Student: The target is a bacterial acylphosphatase, with this sequence: MKEYEIKVCGRVQGVWFRKFTKEKAKETGIKGWVKNLPDGNVLVIAQAEKTDLDTFIDYLKVGPPMARVDKIFTSENNVLSDFDNFSIKY

The starting antibody Fv is: VH: EVQLVESGGGLVQPGGSLRLSCAASGYTLNNDIVNWVRQAPGKGLEWVGDILFSLGFTNYNQNFKDRFTISRDKSKNTAYLQMNSLRAEDTAVYYCARASLNDNDEPILGYWGQGTLVTVSS VL: DIQMTQSPSSLSASVGDRVTITCRASESINYGGRNFFNWFQQKPGKAPKLLIYSASKLHSGVPSRFSGSGSGTDFTLTISSLQPEDFATYYCHQRNDDYGAFGQGTKVEIK

A model of the two together, with the target as the first chain:
Amino acid sequence: MKEYEIKVCGRVQGVWFRKFTKEKAKETGIKGWVKNLPDGNVLVIAQAEKTDLDTFIDYLKVGPPMARVDKIFTSENNVLSDFDNFSIKY
Amino acid sequence: EVQLVESGGGLVQPGGSLRLSCAASGYTLNNDIVNWVRQAPGKGLEWVGDILFSLGFTNYNQNFKDRFTISRDKSKNTAYLQMNSLRAEDTAVYYCARASLNDNDEPILGYWGQGTLVTVSS
Amino acid sequence: DIQMTQSPSSLSASVGDRVTITCRASESINYGGRNFFNWFQQKPGKAPKLLIYSASKLHSGVPSRFSGSGSGTDFTLTISSLQPEDFATYYCHQRNDDYGAFGQGTKVEIK
Repeated sequence: MKEYEIKVCGRVQGVWFRKFTKEKAKETGIKGWVKNLPDGNVLVIAQAEKTDLDTFIDYLKVGPPMARVDKIFTSENNVLSDFDNFSIKY
Repeated sequence: EVQLVESGGGLVQPGGSLRLSCAASGYTLNNDIVNWVRQAPGKGLEWVGDILFSLGFTNYNQNFKDRFTISRDKSKNTAYLQMNSLRAEDTAVYYCARASLNDNDEPILGYWGQGTLVTVSS
Repeated sequence: DIQMTQSPSSLSASVGDRVTITCRASESINYGGRNFFNWFQQKPGKAPKLLIYSASKLHSGVPSRFSGSGSGTDFTLTISSLQPEDFATYYCHQRNDDYGAFGQGTKVEIK
């Protein structure tokens, strides 16, 4: 069980990216949340086994049809948060 | 030539249900966003909700308290608005409108149907 | 939900006048310089017609006297020289990931 902080950069707001992220998290068993950042990027906190996290990140690299993902930055958090679902934060 | 035709409107009693259809012709819906927009007599435009046709993701105006459901059928090139527990204030012309992506992946909400009237009355 | 507030609610103007309509959104959806913000024209008994998309881009077939400007939360539609066929109600519209909204409309009456 690991927890990743993932920053997704590009044309990723206003393109259903958070909804896409939530649906892919559900499909891959990811817990955590996703939100839009003021700088135009998207922040994801994702908790799961490493194999599931790797699959989830591969989905984020593609994104929904209107998105263009330019870069993804991932870092591992030292302390696991207590999540029971995956949610969209506003 | 792209056309959107709404159908399924009519007179319905309060508490009743109605399903509206938005059939596209001249174009196969894909990465399009199909919007449902209503207009009560003498009032402004009210966004009801939409669907990303390719993936089936939906969003709704909170004012409808889960009474309305948007869906689509890719084989019929058609989007739907299921309306349940209808009230007098739901009386309106219901439009469907398509946003398509241009060469810069910008959504262009440029194609509107002519609307279908829903009247909720005893 | 997004709240869109137009000003004015109505106006009367003469043919040839410059008309300005403003719209304020309760939330910004600026994504790397992009705006999912539109202006529509609606005449009685007709479906809305797209004038401006992405805040400032003129839709195909729309006369060049129409222009849009603004970003973030504050947007403007301008008609540089009002024509008799511009008698209509004008709506702003914005969409983020989760919500779309229309302004309440601005009715333009020709004197």

Tutor: Every structure and outcome here is a computed prediction, not a measurement.

Student: Numbering sequentially along the heavy (H:) and light (L:) chains, what does glutamate in place of H:Pro107 do?

Tutor: It is expected to reduce affinity. The proline only grazes the target's Met66, and the variant has no reliable pose. Proline may matter for shaping CDR-H3, or a charge may be unwelcome beside methionine.

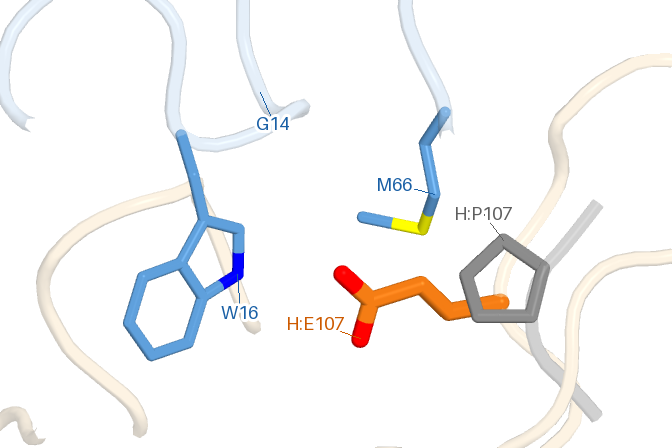
Glutamate (orange) in place of H:Pro107 (gray), overlaid on the earlier pose, with target Gly14, Trp16 and Met66 (blue). In every panel, a dashed line is a polar contact in that particular model; the text counts only contacts that most of the models share.

Student: And glutamine in place of H:Leu52?

Tutor: That is predicted to be deleterious. This CDR-H2 leucine rests against the target's Trp16, and with glutamine the binding mode becomes uncertain. A polar amide probably covers the indole ring less well.

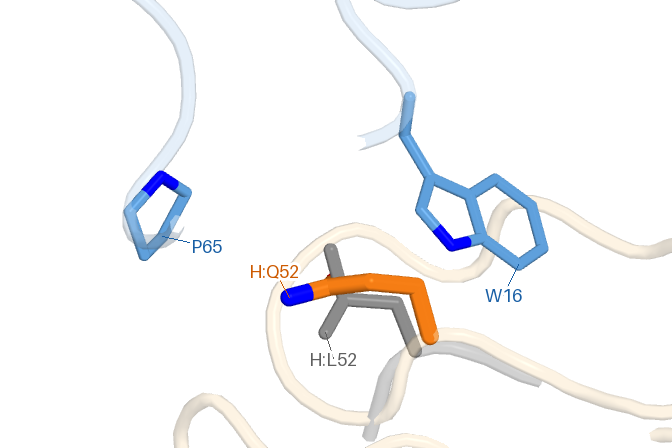
Glutamine in place of H:Leu52, with target Trp16 and Pro65.

Student: What about phenylalanine in place of L:Asp98?

Tutor: It is predicted to destabilize the complex. The CDR-L3 aspartate forms a salt bridge with the target's Arg18 and touches Tyr90. No dependable pose emerges, plausibly because phenylalanine cannot supply that charge pairing.

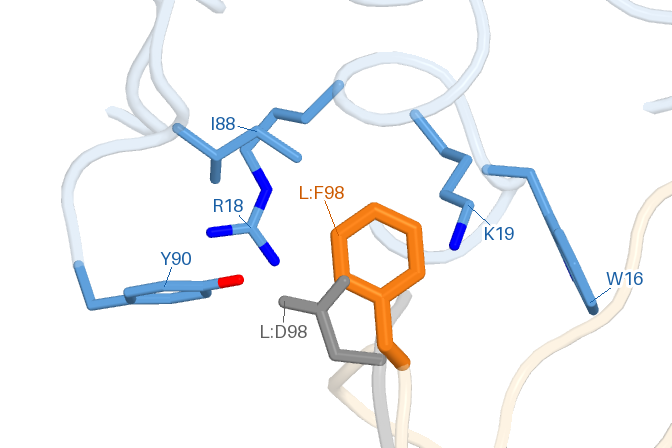
Phenylalanine in place of L:Asp98, overlaid on the earlier pose, near target Arg18 and Tyr90.

Student: Next door, tryptophan in place of L:Asp97?

Tutor: Affinity is expected to fall sharply. This aspartate also pairs with the target's Arg18, lies against Gly14 and Trp16, and hydrogen-bonds to the Trp16 backbone. The variant cannot be placed with confidence; a bulky, neutral ring seems ill suited to this polar niche.

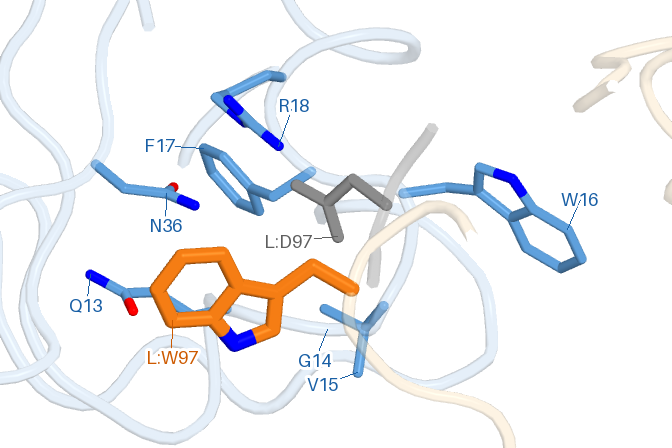
Tryptophan in place of L:Asp97, with target Gly14, Trp16 and Arg18.

Student: How does threonine in place of H:Leu55 fare?

Tutor: It is predicted to be deleterious. Leucine makes a nonpolar contact with the target's Pro65, which the shorter, more polar threonine may fail to keep, though the pose is too uncertain to tell.

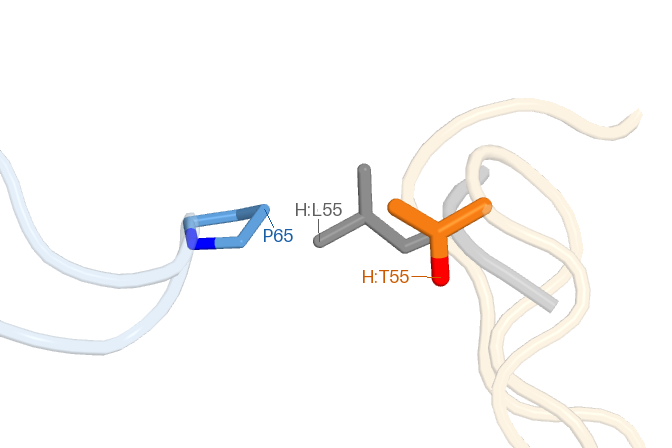
Threonine in place of H:Leu55, overlaid on the earlier pose, with target Pro65.

Student: And glutamine in place of L:Tyr31?

Tutor: The replacement is predicted to be neutral. In CDR-L1, tyrosine leans on the target's Gln13, whereas glutamine meets Tyr90 in a shifted pose. L:Asp97 gains a hydrogen bond to Tyr90 and H:Leu55 reaches Pro64, but L:Arg95 approaches the like-charged Lys19. These changes may cancel, and the starting sequence remains the working design.

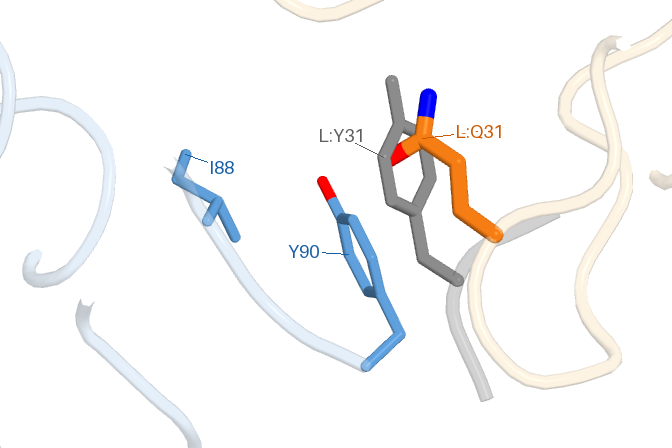
Glutamine in place of L:Tyr31, with the old binder overlaid on the new pose, near target Ile88 and Tyr90.

Student: Suppose we combine methionine in place of H:Asn31, methionine in place of H:Asp50 and histidine in place of L:Asp97?

Tutor: That variant is predicted to destabilize the complex severely. Originally H:Asn31 touches the target's Pro65, H:Asp50 skims Trp16 and L:Asp97 pairs with Arg18; afterwards there is no trustworthy pose. Losing L:Asp97 is a suspect, given the tryptophan result, but the three effects cannot be separated.

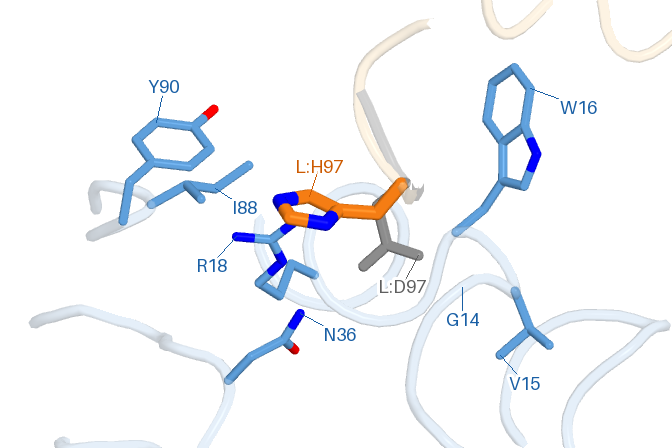
Histidine in place of L:Asp97, overlaid on the earlier pose, with target Gly14, Trp16 and Arg18.

Student: What of histidine in place of H:Asn59?

Tutor: Affinity is expected to stay about the same. Asparagine hardly reaches the target's Trp16 and Lys19, while histidine sits against both. The pose shifts, adding hydrogen bonds from L:Arg34 to the Gln13 backbone and from L:Asp97 to Asn36. The extra contacts bring no evident benefit, so asparagine stays.

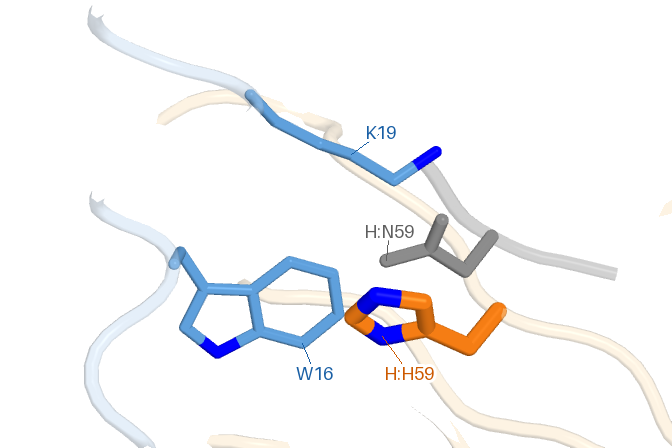
Histidine in place of H:Asn59, with target Trp16 and Lys19.

Student: And glycine in place of H:Asn104?

Tutor: It is predicted to be neutral and is not kept. This CDR-H3 asparagine only brushes the target's Arg11, so glycine, with no lasting contact, presumably gives up little. L:Arg34 again bonds to the Gln13 backbone.

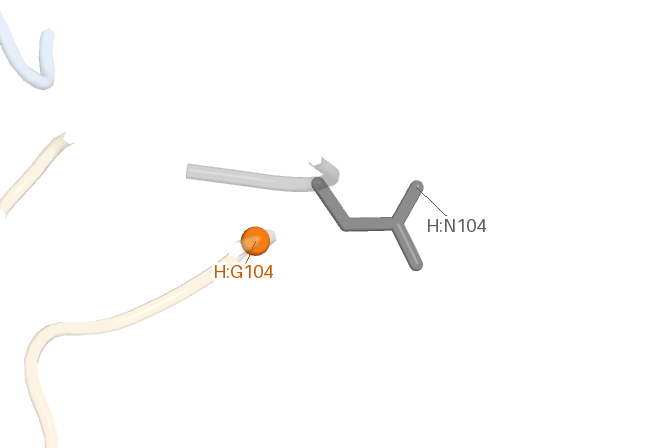
Glycine in place of H:Asn104, with the old binder overlaid on the new pose and no target residue close enough to draw.

Student: What about glycine in place of H:Asp105?

Tutor: It is expected to enhance affinity, and joins the working design. Aspartate's salt bridge with the target's Arg11 disappears, leaving only a faint contact. L:Arg34 bonds to the Gln13 backbone, but it does so in neutral variants too, so the contacts don't explain the gain. Perhaps glycine lets the loop settle more comfortably.

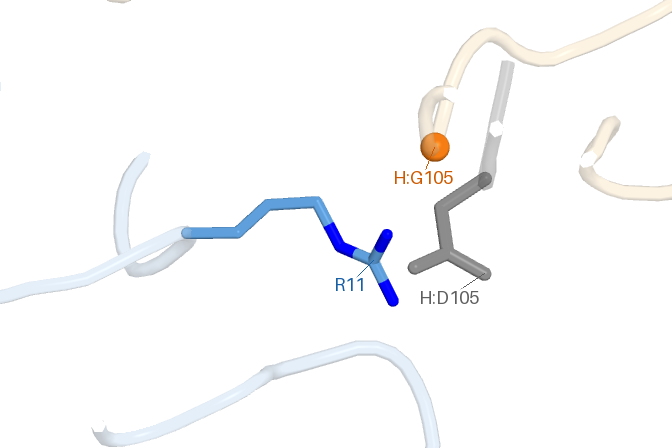
Glycine in place of H:Asp105, with the old binder overlaid on the new pose, beside target Arg11.

Student: From there, alanine in place of H:Ile33?

Tutor: This is predicted to stabilize the complex greatly, and is carried forward. In the working design this CDR-H1 isoleucine contacts the target's Met66; alanine lies against Trp16 instead. The H:Gly105 backbone now hydrogen-bonds to Arg11, H:Pro107 meets Arg11, and L:Asn30 bonds to Gln13, while L:Tyr31 leaves Gln13 and Gly14, and L:Arg34 leaves Arg11. The smaller side chain may make room for the tryptophan, letting the surrounding loops reseat.

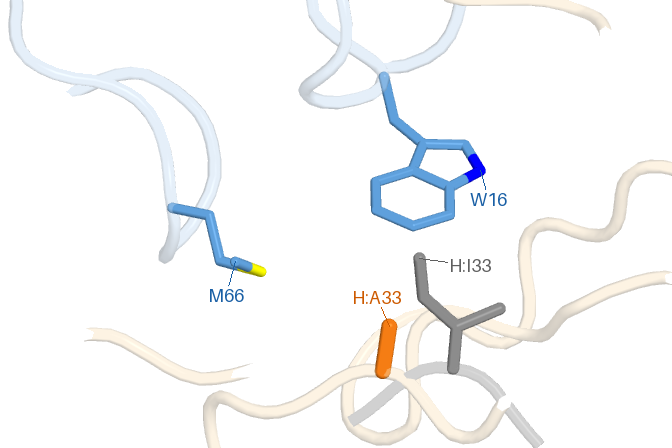
Alanine in place of H:Ile33, with target Trp16 and Met66.

Student: Now serine in place of L:Tyr31, phenylalanine in place of L:Asn96 and histidine in place of L:Gly100?

Tutor: Together they are predicted to be beneficial, and all enter the working design. Where tyrosine by now just grazes the target's Asp39, serine hydrogen-bonds to Gln13 and the backbones of Leu37, Pro38 and Gly40. L:Gly32 adds a backbone-to-backbone bond with Pro38. L:Asn96 only brushed Gly14, and neither L:Phe96 nor L:His100 holds a steady contact.

Elsewhere, H:Leu101 takes over from H:Pro107 at Arg11, the proline moves to Met66, and hydrogen bonds from H:Asn59 to Lys19 and L:Asn30 to Gln13 vanish. A small hydroxyl nestling into the target's turn is an attractive explanation, but no variant isolates it.

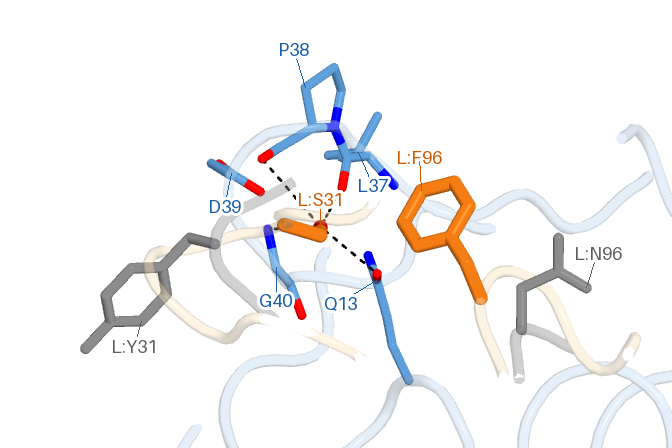
Serine in place of L:Tyr31 and phenylalanine in place of L:Asn96, with the old binder overlaid on the new pose, showing target Gln13 and Leu37 through Gly40.

Student: How about asparagine in place of H:Phe57?

Tutor: It is expected to reduce affinity. The phenyl ring spans the target's Trp16 and the helix residues Lys19, Phe20 and Glu23; asparagine retains only Lys19. H:Asn59 regains its hydrogen bond to Lys19, apparently too little to offset the lost packing.

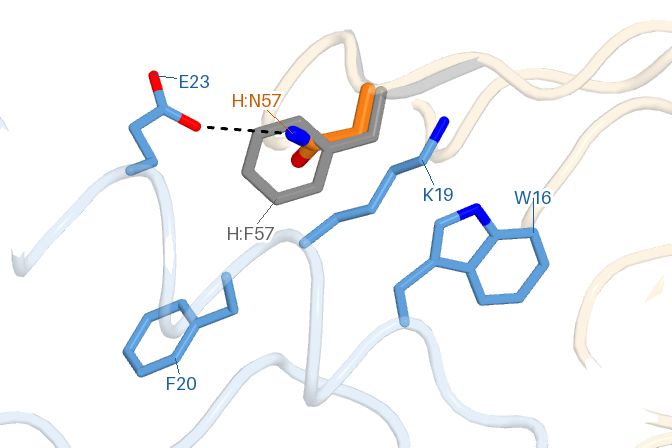
Asparagine in place of H:Phe57, with target Trp16, Lys19, Phe20 and Glu23.

Student: And isoleucine in place of H:Asp50, aspartate in place of H:Asn59 and phenylalanine in place of L:Gly32?

Tutor: The combination is predicted to be strongly deleterious. H:Ile50 keeps contact with the target's Trp16, while H:Asp59 trades Trp16 for a salt bridge with Lys19. L:Phe32 lies on Asp39 and Gly40, without glycine's backbone bond to Pro38. L:Ser31 loses its bonds to Leu37 and Pro38, and H:Leu101 leaves Arg11. Despite new contacts with Gly14, Arg18 and Phe20, the ring may pry CDR-L1 off the turn, although the heavy-chain replacements could share the blame.

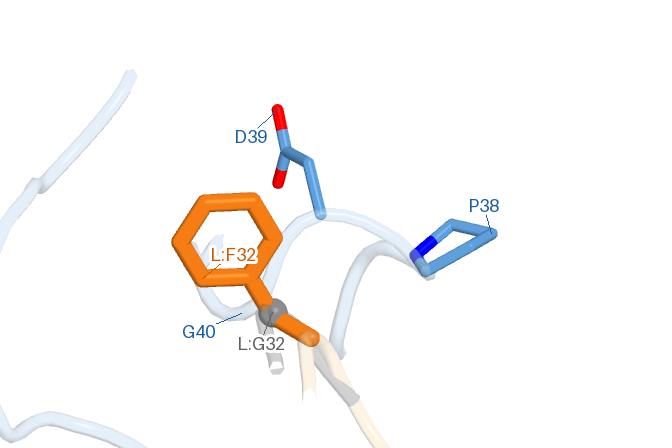
Phenylalanine in place of L:Gly32, with target Pro38, Asp39 and Gly40.

Student: What about valine in place of H:Leu52, glutamate in place of L:Ser31 and histidine in place of L:Gly32?

Tutor: A large drop in affinity is expected. The pose is different: H:Val52 still touches the target's Trp16 and adds Lys19, but CDR-L1 abandons its hydrogen bonds to Gln13 and the turn. L:Glu31 rests on Ser87, while L:His32 bonds to Ser87 and contacts Lys89. Larger side chains may not fit the old site, though valine's share is unknown.

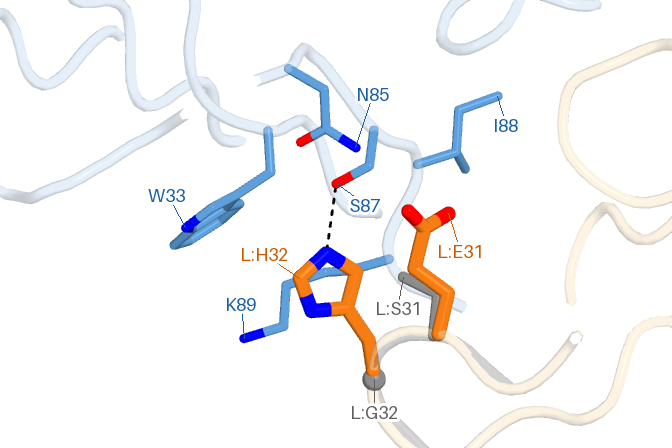
Glutamate in place of L:Ser31 and histidine in place of L:Gly32, with the old binder overlaid on the new pose, near target Ser87 and Lys89.

Student: Which design comes out best overall?

Tutor: The one carrying H:Ala33, H:Gly105, L:Ser31, L:Phe96 and L:His100. It has a confidently modelled interface and is predicted to bind far better than the start: VH: EVQLVESGGGLVQPGGSLRLSCAASGYTLNNDAVNWVRQAPGKGLEWVGDILFSLGFTNYNQNFKDRFTISRDKSKNTAYLQMNSLRAEDTAVYYCARASLNDNGEPILGYWGQGTLVTVSS VL: DIQMTQSPSSLSASVGDRVTITCRASESINSGGRNFFNWFQQKPGKAPKLLIYSASKLHSGVPSRFSGSGSGTDFTLTISSLQPEDFATYYCHQRFDDYHAFGQGTKVEIK

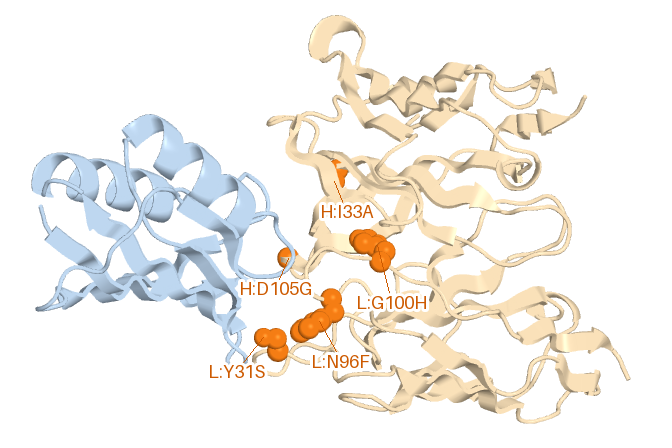
The final complex, with the target pale blue, the binder pale orange and side chains that differ from the start as orange spheres.

Student: So what does this target want from a binder?

Tutor: The predictions favor enclosing its Trp16 with a small H:Ala33, a nonpolar H:Leu52 and an aromatic H:Phe57 that also covers the neighboring helix. They favor carboxylates at L:97 and L:98 facing Arg18, and keeping H:Leu55 and H:Pro107. Near Arg11, glycine at H:105 does better than a salt-bridging aspartate. The turn from Leu37 to Gly40 appears to suit small, hydrogen-bonding L:Ser31 and L:Gly32, though that evidence comes from combined replacements.

They argue against polar replacements at H:52, H:55 and H:57, rings in place of the CDR-L3 aspartates, and probably bulk at L:32.